The target is a bacterial protein containing a thioredoxin-like fold, and the sequence used here may represent a single domain.

Target sequence: MEIKILGPGCPKCKALYKAVTETVEEMGVSADVKKVEKLDEIIEAGVMLTPGLIINGKVKVTGKVPGKEDIKKYIQQEI

The site spans a short acidic helix and the largely hydrophobic loop that follows it. The binder is an antibody Fv, numbered sequentially along each chain.

Starting sequences: VH: QVQLVQSGAEVKKPGASVKVSCKAFGYDFTMKFMHWVRQAPGQGLEWVGWIAARSGITNYAQKFQGRVTMTRDTSISTAYMELSRLRSDDTAVYYCARTQVLGAYLDIWGQGTMVTVSS VL: DIQMTQSPSSVSASVGDRVTIACRASESIESEVNWYQQRPGKAPQLLIYAASSLHSGVPSRFSGSGSGTDFTLTINSLQPEDFATYYCQQYITERLTFGGGTKLEIK

Co-folded model of the target and the binder:
Amino acid sequence: MEIKILGPGCPKCKALYKAVTETVEEMGVSADVKKVEKLDEIIEAGVMLTPGLIINGKVKVTGKVPGKEDIKKYIQQEI
Amino acid sequence: QVQLVQSGAEVKKPGASVKVSCKAFGYDFTMKFMHWVRQAPGQGLEWVGWIAARSGITNYAQKFQGRVTMTRDTSISTAYMELSRLRSDDTAVYYCARTQVLGAYLDIWGQGTMVTVSS
Amino acid sequence: DIQMTQSPSSVSASVGDRVTIACRASESIESEVNWYQQRPGKAPQLLIYAASSLHSGVPSRFSGSGSGTDFTLTINSLQPEDFATYYCQQYITERLTFGGGTKLEIK
């Protein structure tokens, strides 16, 4: 499972990375969690509002930090 | 300097399609998103969708799903919006507008393209 | 999608007046709202972004405020060029929506 956190390191971006990392650990899921911070790569992914959450190439969230239960749901959709 | 120049007015019959172009000048076209916004005569602004100029990824308003196609040609810094199965209530001025990256505000607008749909 | 409701739909005012235009979102959009001015026969122009930030070149008589669901655009000391239609627009999601507009007319 590949999880990408897209954004230039804004406060919401950092919050999302932390929330996703904690949720992956809590669920015991094997996932490769990466940050994508370069602007050209963010645009290439079609993310206009940061942060972006992409799991297995599917955009789950843009522009906000979802709650833990929603993050669990997004991860479960890709199991 | 920085500007968006749109194609000329169109007159179409119901059931036809229209393709409007928007040529960008004075900035790196591939580093921005292009939006399309329409305005029926005497009415407000209605968002149609956007295209990521670099990748071609699109996002359309639900109302236009299945009838709108947004494309671009990066070699000539031009975005396109095609609307099919036209109806009289598609009569509007169609604007292209770019957004700043990391802020979803439309800072540069094209001059608008009047599309008239009449029998 | 998020609905944006503007009020009033029109307002009559005189040069030098202070005018306030309201915009309400159907759910919280934090501060993710922009304001545009459209003069008759012209494309819209950005005035305010992020609820309260003035776009480059916009006169200081324009100001924006609000958060959550309720937002306002204020014009202090109206000038002749300010008679136009004003739109709010949310961007809390990547599917943008505009308010219905407020037409500011000369009294």

At the start, the heavy chain covers target Leu39, Asp40, Ile43 to Thr50, and Pro8. The light chain meets target Met48, Leu49 and Thr62, and pairs two glutamates with target Lys12. All structures and binding effects described here are computed predictions rather than measurements. Each design is compared with the parent sequence, meaning the best one so far.

Light I92Y, in CDR-L3, yields a binder predicted to grip the target more firmly than the parent sequence. The isoleucine grazes target Leu49 and Thr62, while the longer tyrosine grazes Leu49 and Lys64. Elsewhere, heavy Ser55 gains a hydrogen bond to the target Glu44 backbone, and heavy Arg54 leaves target Ile43. An aromatic ring may suit the lysine's aliphatic stem, though such faint contacts explain little. The substitution is kept.

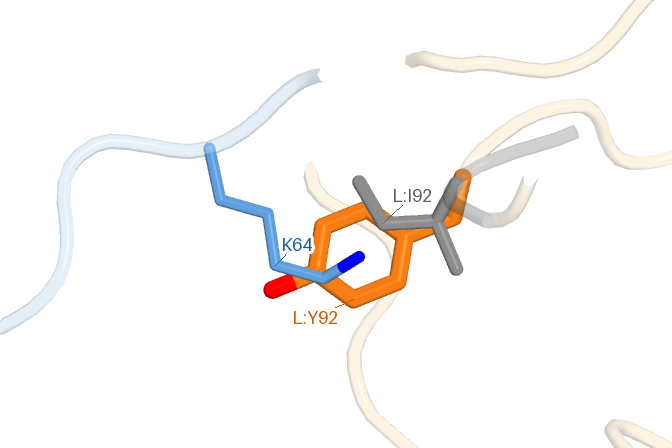
Light I92Y near target Lys64, with the old side chain in gray, the new one in orange and the target in blue. Only one of the repeated predictions is pictured each time, with dashes for its possible hydrogen bonds; the text goes by what most predictions agree on, which may be fewer bonds.

From what the model says, heavy F33V likely diminishes binding severely. In CDR-H1, Phe33 lies against target Ile43, Gly46, Val47 and Met48, where the helix gives way to the loop. The valine design cannot be placed reliably on the target, so its contacts are unknown. A small branched side chain probably cannot cover the surface that the ring does. Heavy Phe33 stays.

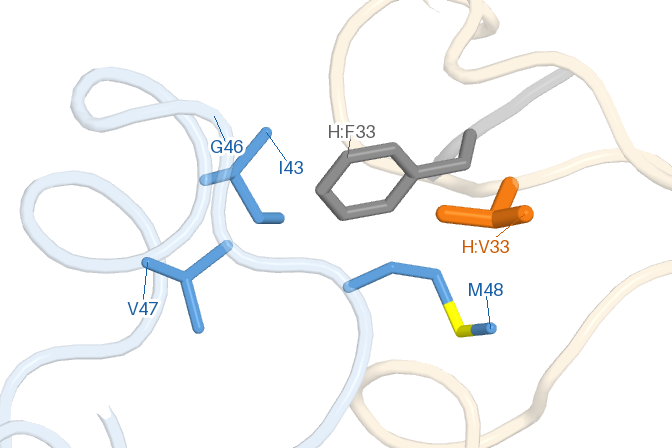
Heavy F33V with target Ile43, Gly46, Val47 and Met48.

Grafting heavy M31L and light E94I onto the parent sequence greatly loosens its predicted grip. In CDR-H1, Met31 touches target Leu39 and Asp40, whereas leucine touches Asp40 and Ile43. In CDR-L3, Glu94 hydrogen bonds to target Thr62 and the backbone of Met48 and Leu49, resting against all three; isoleucine retains only the Leu49 contact. Its side chain cannot accept hydrogen bonds, a plausible cause of the loss, although the two substitutions are not separated. Both are dropped.

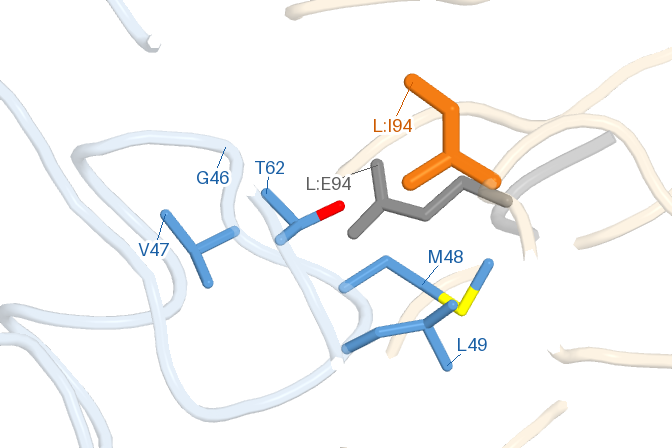
Light E94I beside target Gly46 to Leu49 and Thr62.

The combined heavy F33Y and I57L change badly hurts modelled binding. Tyr33 keeps target Ile43 and Met48 and hydrogen bonds to the backbone of Val47 and Met48, but loses the packing against Gly46 and Val47. In CDR-H2, Ile57 rests on target Gly46, while leucine only skims Glu44 to Gly46. The new hydrogen bonds may not repay the cost of burying a hydroxyl and loosening the fit, but either substitution could be responsible. Neither is kept.

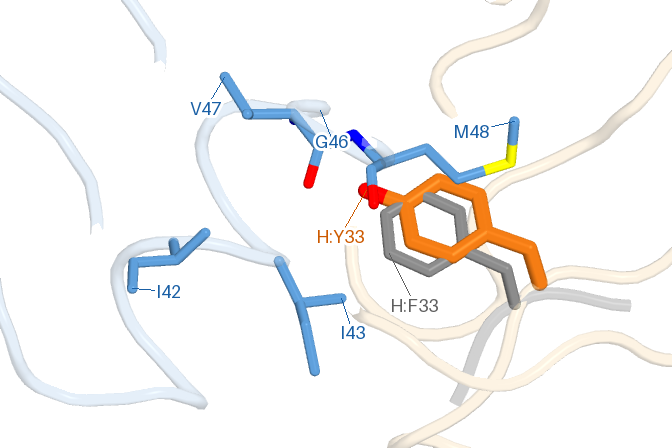
Heavy F33Y with target Ile42, Ile43 and Gly46 to Met48.

Variant heavy F33L has far lower predicted affinity than the parent sequence. As with valine, no dependable bound structure emerges to compare with phenylalanine's contacts at target Ile43 and Gly46 to Met48. Leucine is larger than valine and strongly hydrophobic, which suggests that this position needs the breadth of a flat ring as well as a nonpolar surface. The parent sequence stands.

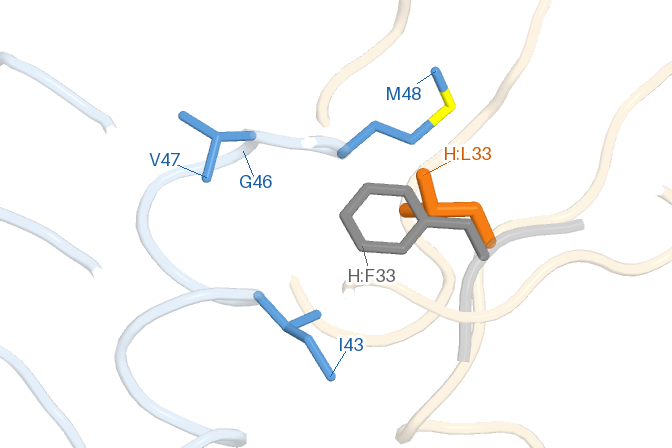
Heavy F33L beside target Ile43, Gly46, Val47 and Met48.

Heavy K32Y with heavy S55V yields a binder expected to hold the target more firmly. In CDR-H1, Lys32 brushes target Ile43, and the tyrosine makes no lasting contact. In CDR-H2, Val55 stays against target Glu44 but gives up serine's hydrogen bond to its backbone. Heavy Arg54 gains packing on target Ile43 as heavy Phe33 loses it, and heavy Met31 and Arg54 stop packing against target Asp40. These contacts do not readily explain the gain or assign it to one substitution. Both carry forward.

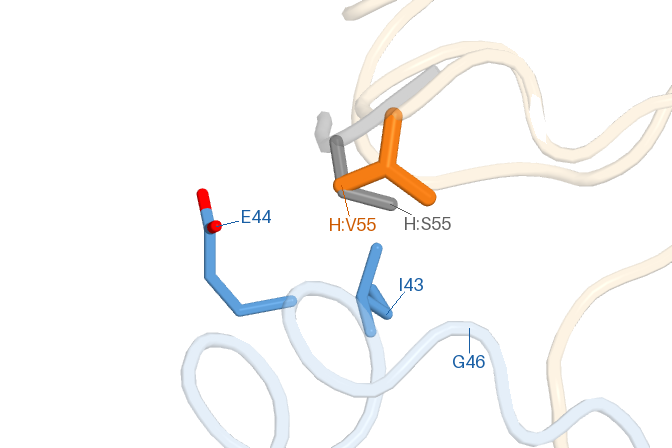
Heavy S55V with target Ile43, Glu44 and Gly46.

According to the model, heavy A104P likely enhances binding. This CDR-H3 alanine hardly reaches target Met48 and Leu49, whereas proline settles against Leu49. Nearby, heavy Val101 trades target Leu39 for Thr50. The proline ring offers the leucine more nonpolar surface and may also steady the binder's loop by restricting its backbone. It joins the parent sequence.

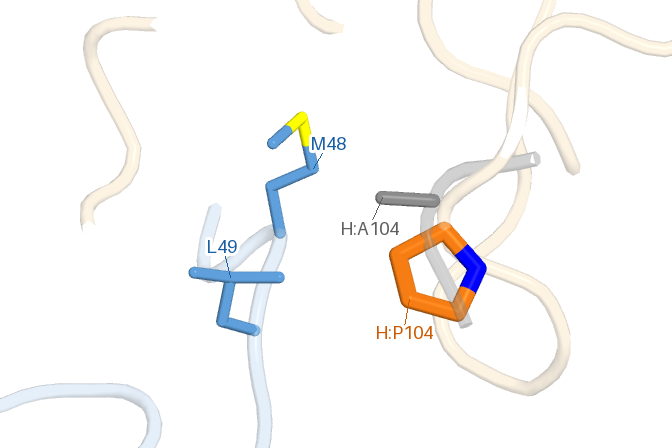
Heavy A104P next to target Met48 and Leu49.

Adding heavy R54Q and L102N to the parent sequence sharply weakens its computed grip. In CDR-H2, Arg54 forms salt bridges with target Asp40 and Glu44 and lies along Ile43 and Glu44; neutral glutamine keeps only Ile43. In CDR-H3, Leu102 covers target Pro8 and Leu39, which asparagine exchanges for a hydrogen bond to Thr50. Heavy Val101 also changes partners, and light Glu94 loses its hydrogen bond to target Thr62. Lost charge pairing and lost hydrophobic cover could both contribute. The pair is discarded.

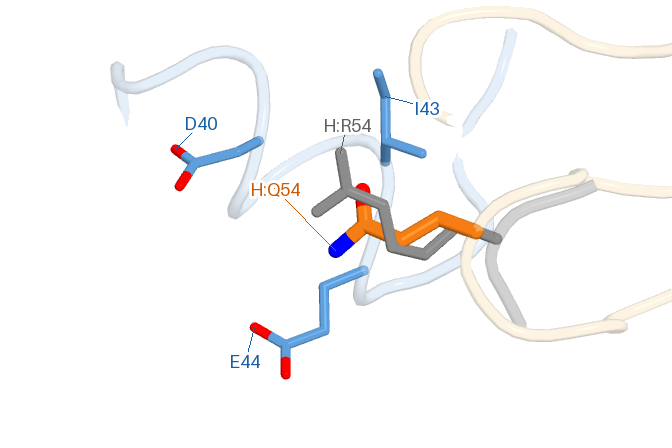
Heavy R54Q with target Asp40, Ile43 and Glu44.

The heavy F33W change is roughly neutral for predicted binding. Tryptophan preserves phenylalanine's contacts with target Gly46, Val47 and Met48 and adds Ile43. Set beside the valine and leucine designs, this supports a preference for a broad aromatic face, with no evident reward for extra size. Heavy Phe33 is retained.

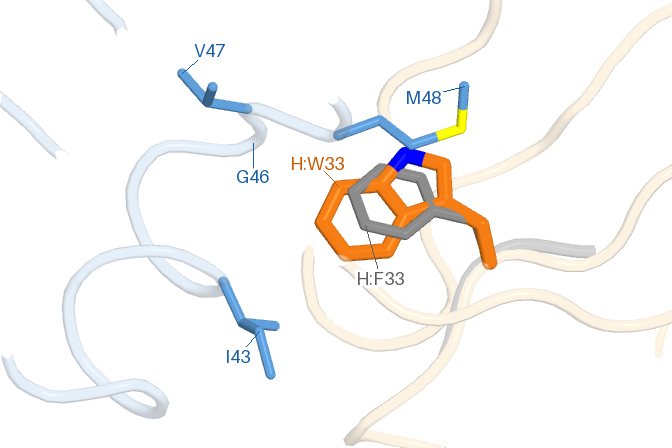
Heavy F33W alongside target Ile43, Gly46, Val47 and Met48.

The variant carrying heavy F33L and P104K has much lower computed affinity. Leu33 reaches only target Met48, leaving Gly46 and Val47, and Lys104 finds no stable partner where proline met target Leu49. Neighbouring contacts rearrange, with heavy His35 losing target Met48 and heavy Val101 losing target Ile42 and Thr50. A charged side chain seems ill suited to this nonpolar patch, but F33L alone is already very costly in an earlier design, so the lysine's share is unknown. Neither carries forward.

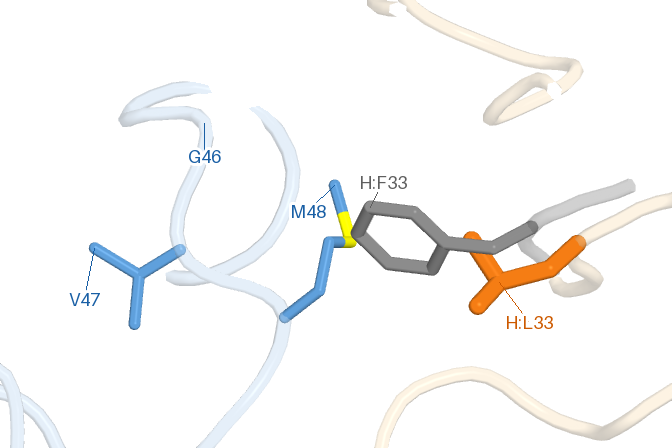
Heavy F33L with target Gly46, Val47 and Met48.

Heavy Q100F with heavy G103A gives a binder modelled to grip more firmly than the parent sequence. Both sit in CDR-H3. Gln100 only grazes target Leu39, while phenylalanine packs against it; position 103 has no persistent contact as either glycine or alanine. Light Leu96 gains target Met48, and heavy Val101 loses target Thr50. Covering the leucine with a ring is a plausible benefit, though alanine could also act through loop shape. Both are kept.

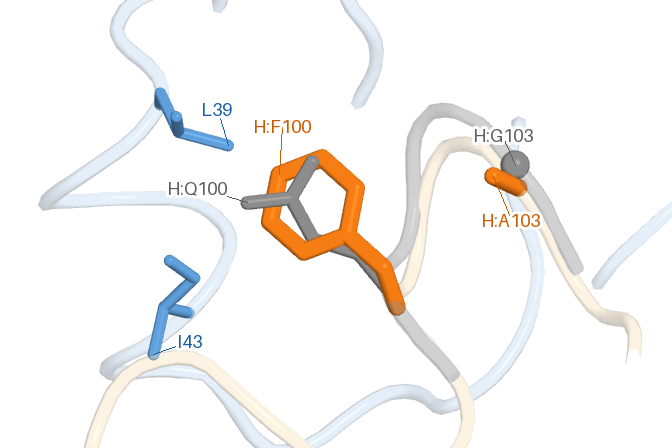
Heavy Q100F and G103A with target Leu39 and Ile43.

The model suggests that light T93N likely has little effect on binding. Threonine and asparagine at this CDR-L3 position both make only glancing contact with target Leu49 and Lys64. Exchanging small polar residues at the edge of the interface appears to matter little, and the threonine stays.

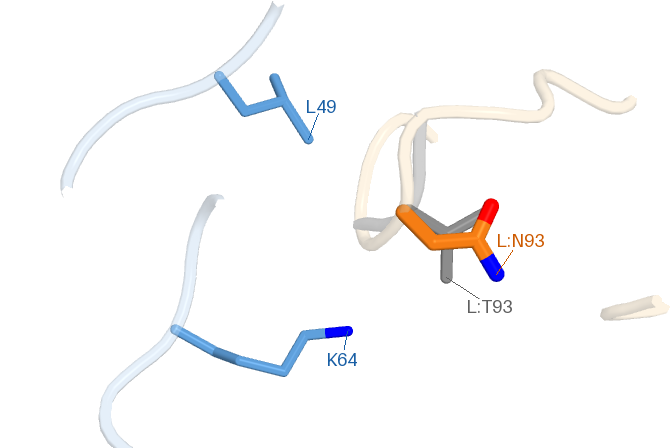
Light T93N near target Leu49 and Lys64.

Grafting heavy L102P and light E32D onto the parent sequence loosens its predicted grip. Heavy Pro102 keeps target Leu39 but loses Pro8. In CDR-L1, Glu32 forms a salt bridge with target Lys12, which aspartate, one methylene shorter, scarcely reaches. Heavy Val101 also loses target Ile42, and light Leu96 loses target Met48. Each substitution preserves the general chemistry while shortening the reach, and either may account for the decline. Both are dropped.

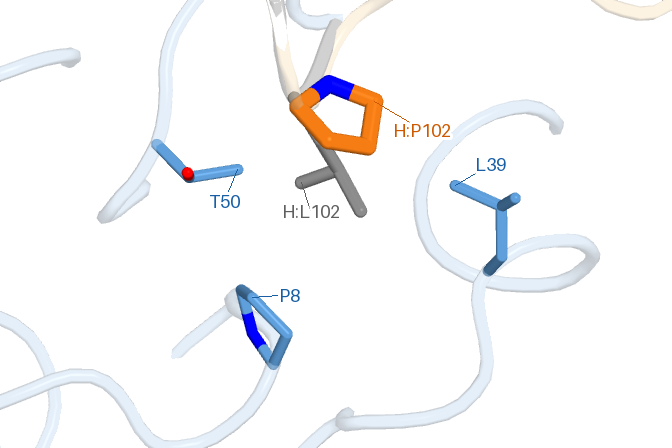
Heavy L102P with target Pro8, Leu39 and Thr50.

The heavy F100N change hurts modelled binding. The small polar asparagine abandons the ring's contact with target Leu39 and merely brushes Met48. Light Leu96 loses target Met48 and heavy Val101 regains target Thr50, reversing the shifts that accompany Q100F and G103A. Since heavy Ala103 is still present, this suggests that the phenylalanine contributes in its own right. It remains in the parent sequence.

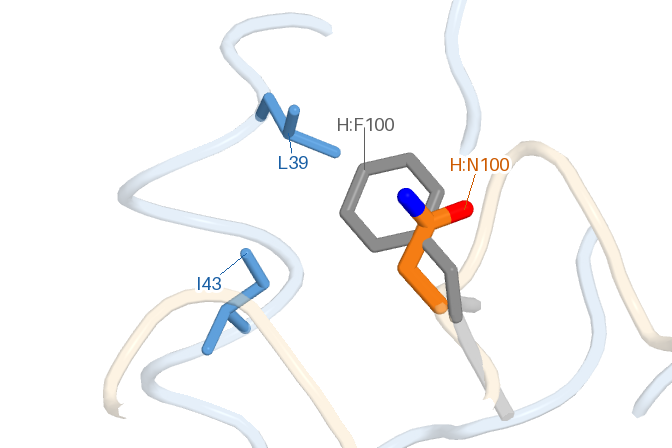
Heavy F100N beside target Leu39 and Ile43.

Variant light H55Y has a predicted affinity similar to that of the parent sequence. Neither histidine nor tyrosine at this CDR-L2 position makes sustained contact with the target, which probably explains the indifference. The substitution is not adopted.

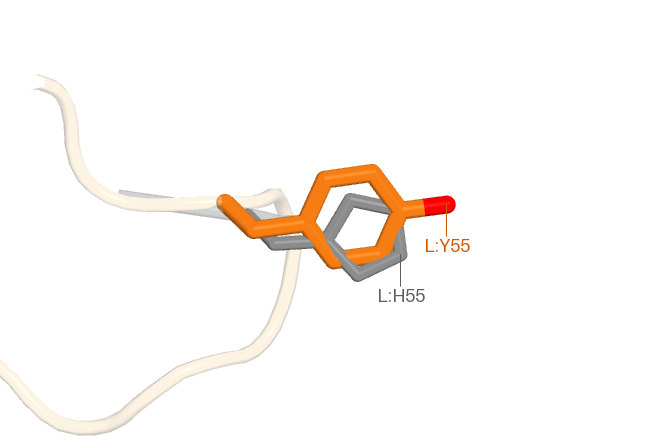
Light H55Y, with no target residue close enough to be drawn.

The best design overall carries light I92Y and heavy K32Y, S55V, Q100F, G103A and A104P. It is predicted to bind far better than the start, and its interface is modelled with confidence.

Final sequences: VH: QVQLVQSGAEVKKPGASVKVSCKAFGYDFTMYFMHWVRQAPGQGLEWVGWIAARVGITNYAQKFQGRVTMTRDTSISTAYMELSRLRSDDTAVYYCARTFVLAPYLDIWGQGTMVTVSS VL: DIQMTQSPSSVSASVGDRVTIACRASESIESEVNWYQQRPGKAPQLLIYAASSLHSGVPSRFSGSGSGTDFTLTINSLQPEDFATYYCQQYYTERLTFGGGTKLEIK

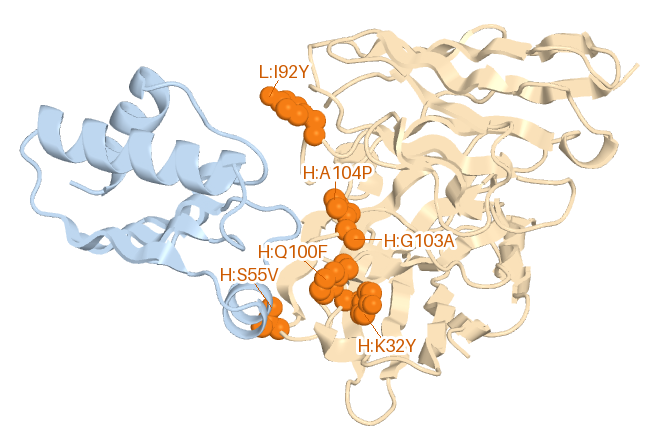
The final complex, with the target in pale blue, the binder in pale orange and side chains that differ from the start as orange spheres.

The predictions favor a hydrophobic enclosure around target Met48, built from heavy Phe33, His35, Trp50 and Val101 and light Leu96. Heavy position 33 does best with phenylalanine or tryptophan lying across target Gly46 to Met48. Beside this core, they favor heavy Phe100 and Leu102 over target Leu39, with the leucine also reaching Pro8, and heavy Pro104 against target Leu49. Heavy Met31 and Val55 add nonpolar contact along the helix, and light Tyr92 rests on target Lys64 in the final model.

The favored polar anchors are long, charged side chains: heavy Arg54 for target Asp40 and Glu44, light Glu30 and Glu32 for target Lys12, and light Glu94 for target Thr62 and the loop backbone. The clearest things to avoid are valine or leucine at heavy 33 and a small polar residue at heavy 100. On the less certain evidence of paired substitutions, the predictions also argue against neutralizing or shortening the anchors, placing tyrosine at heavy 33, or giving up the nonpolar contacts at heavy 102 and 104.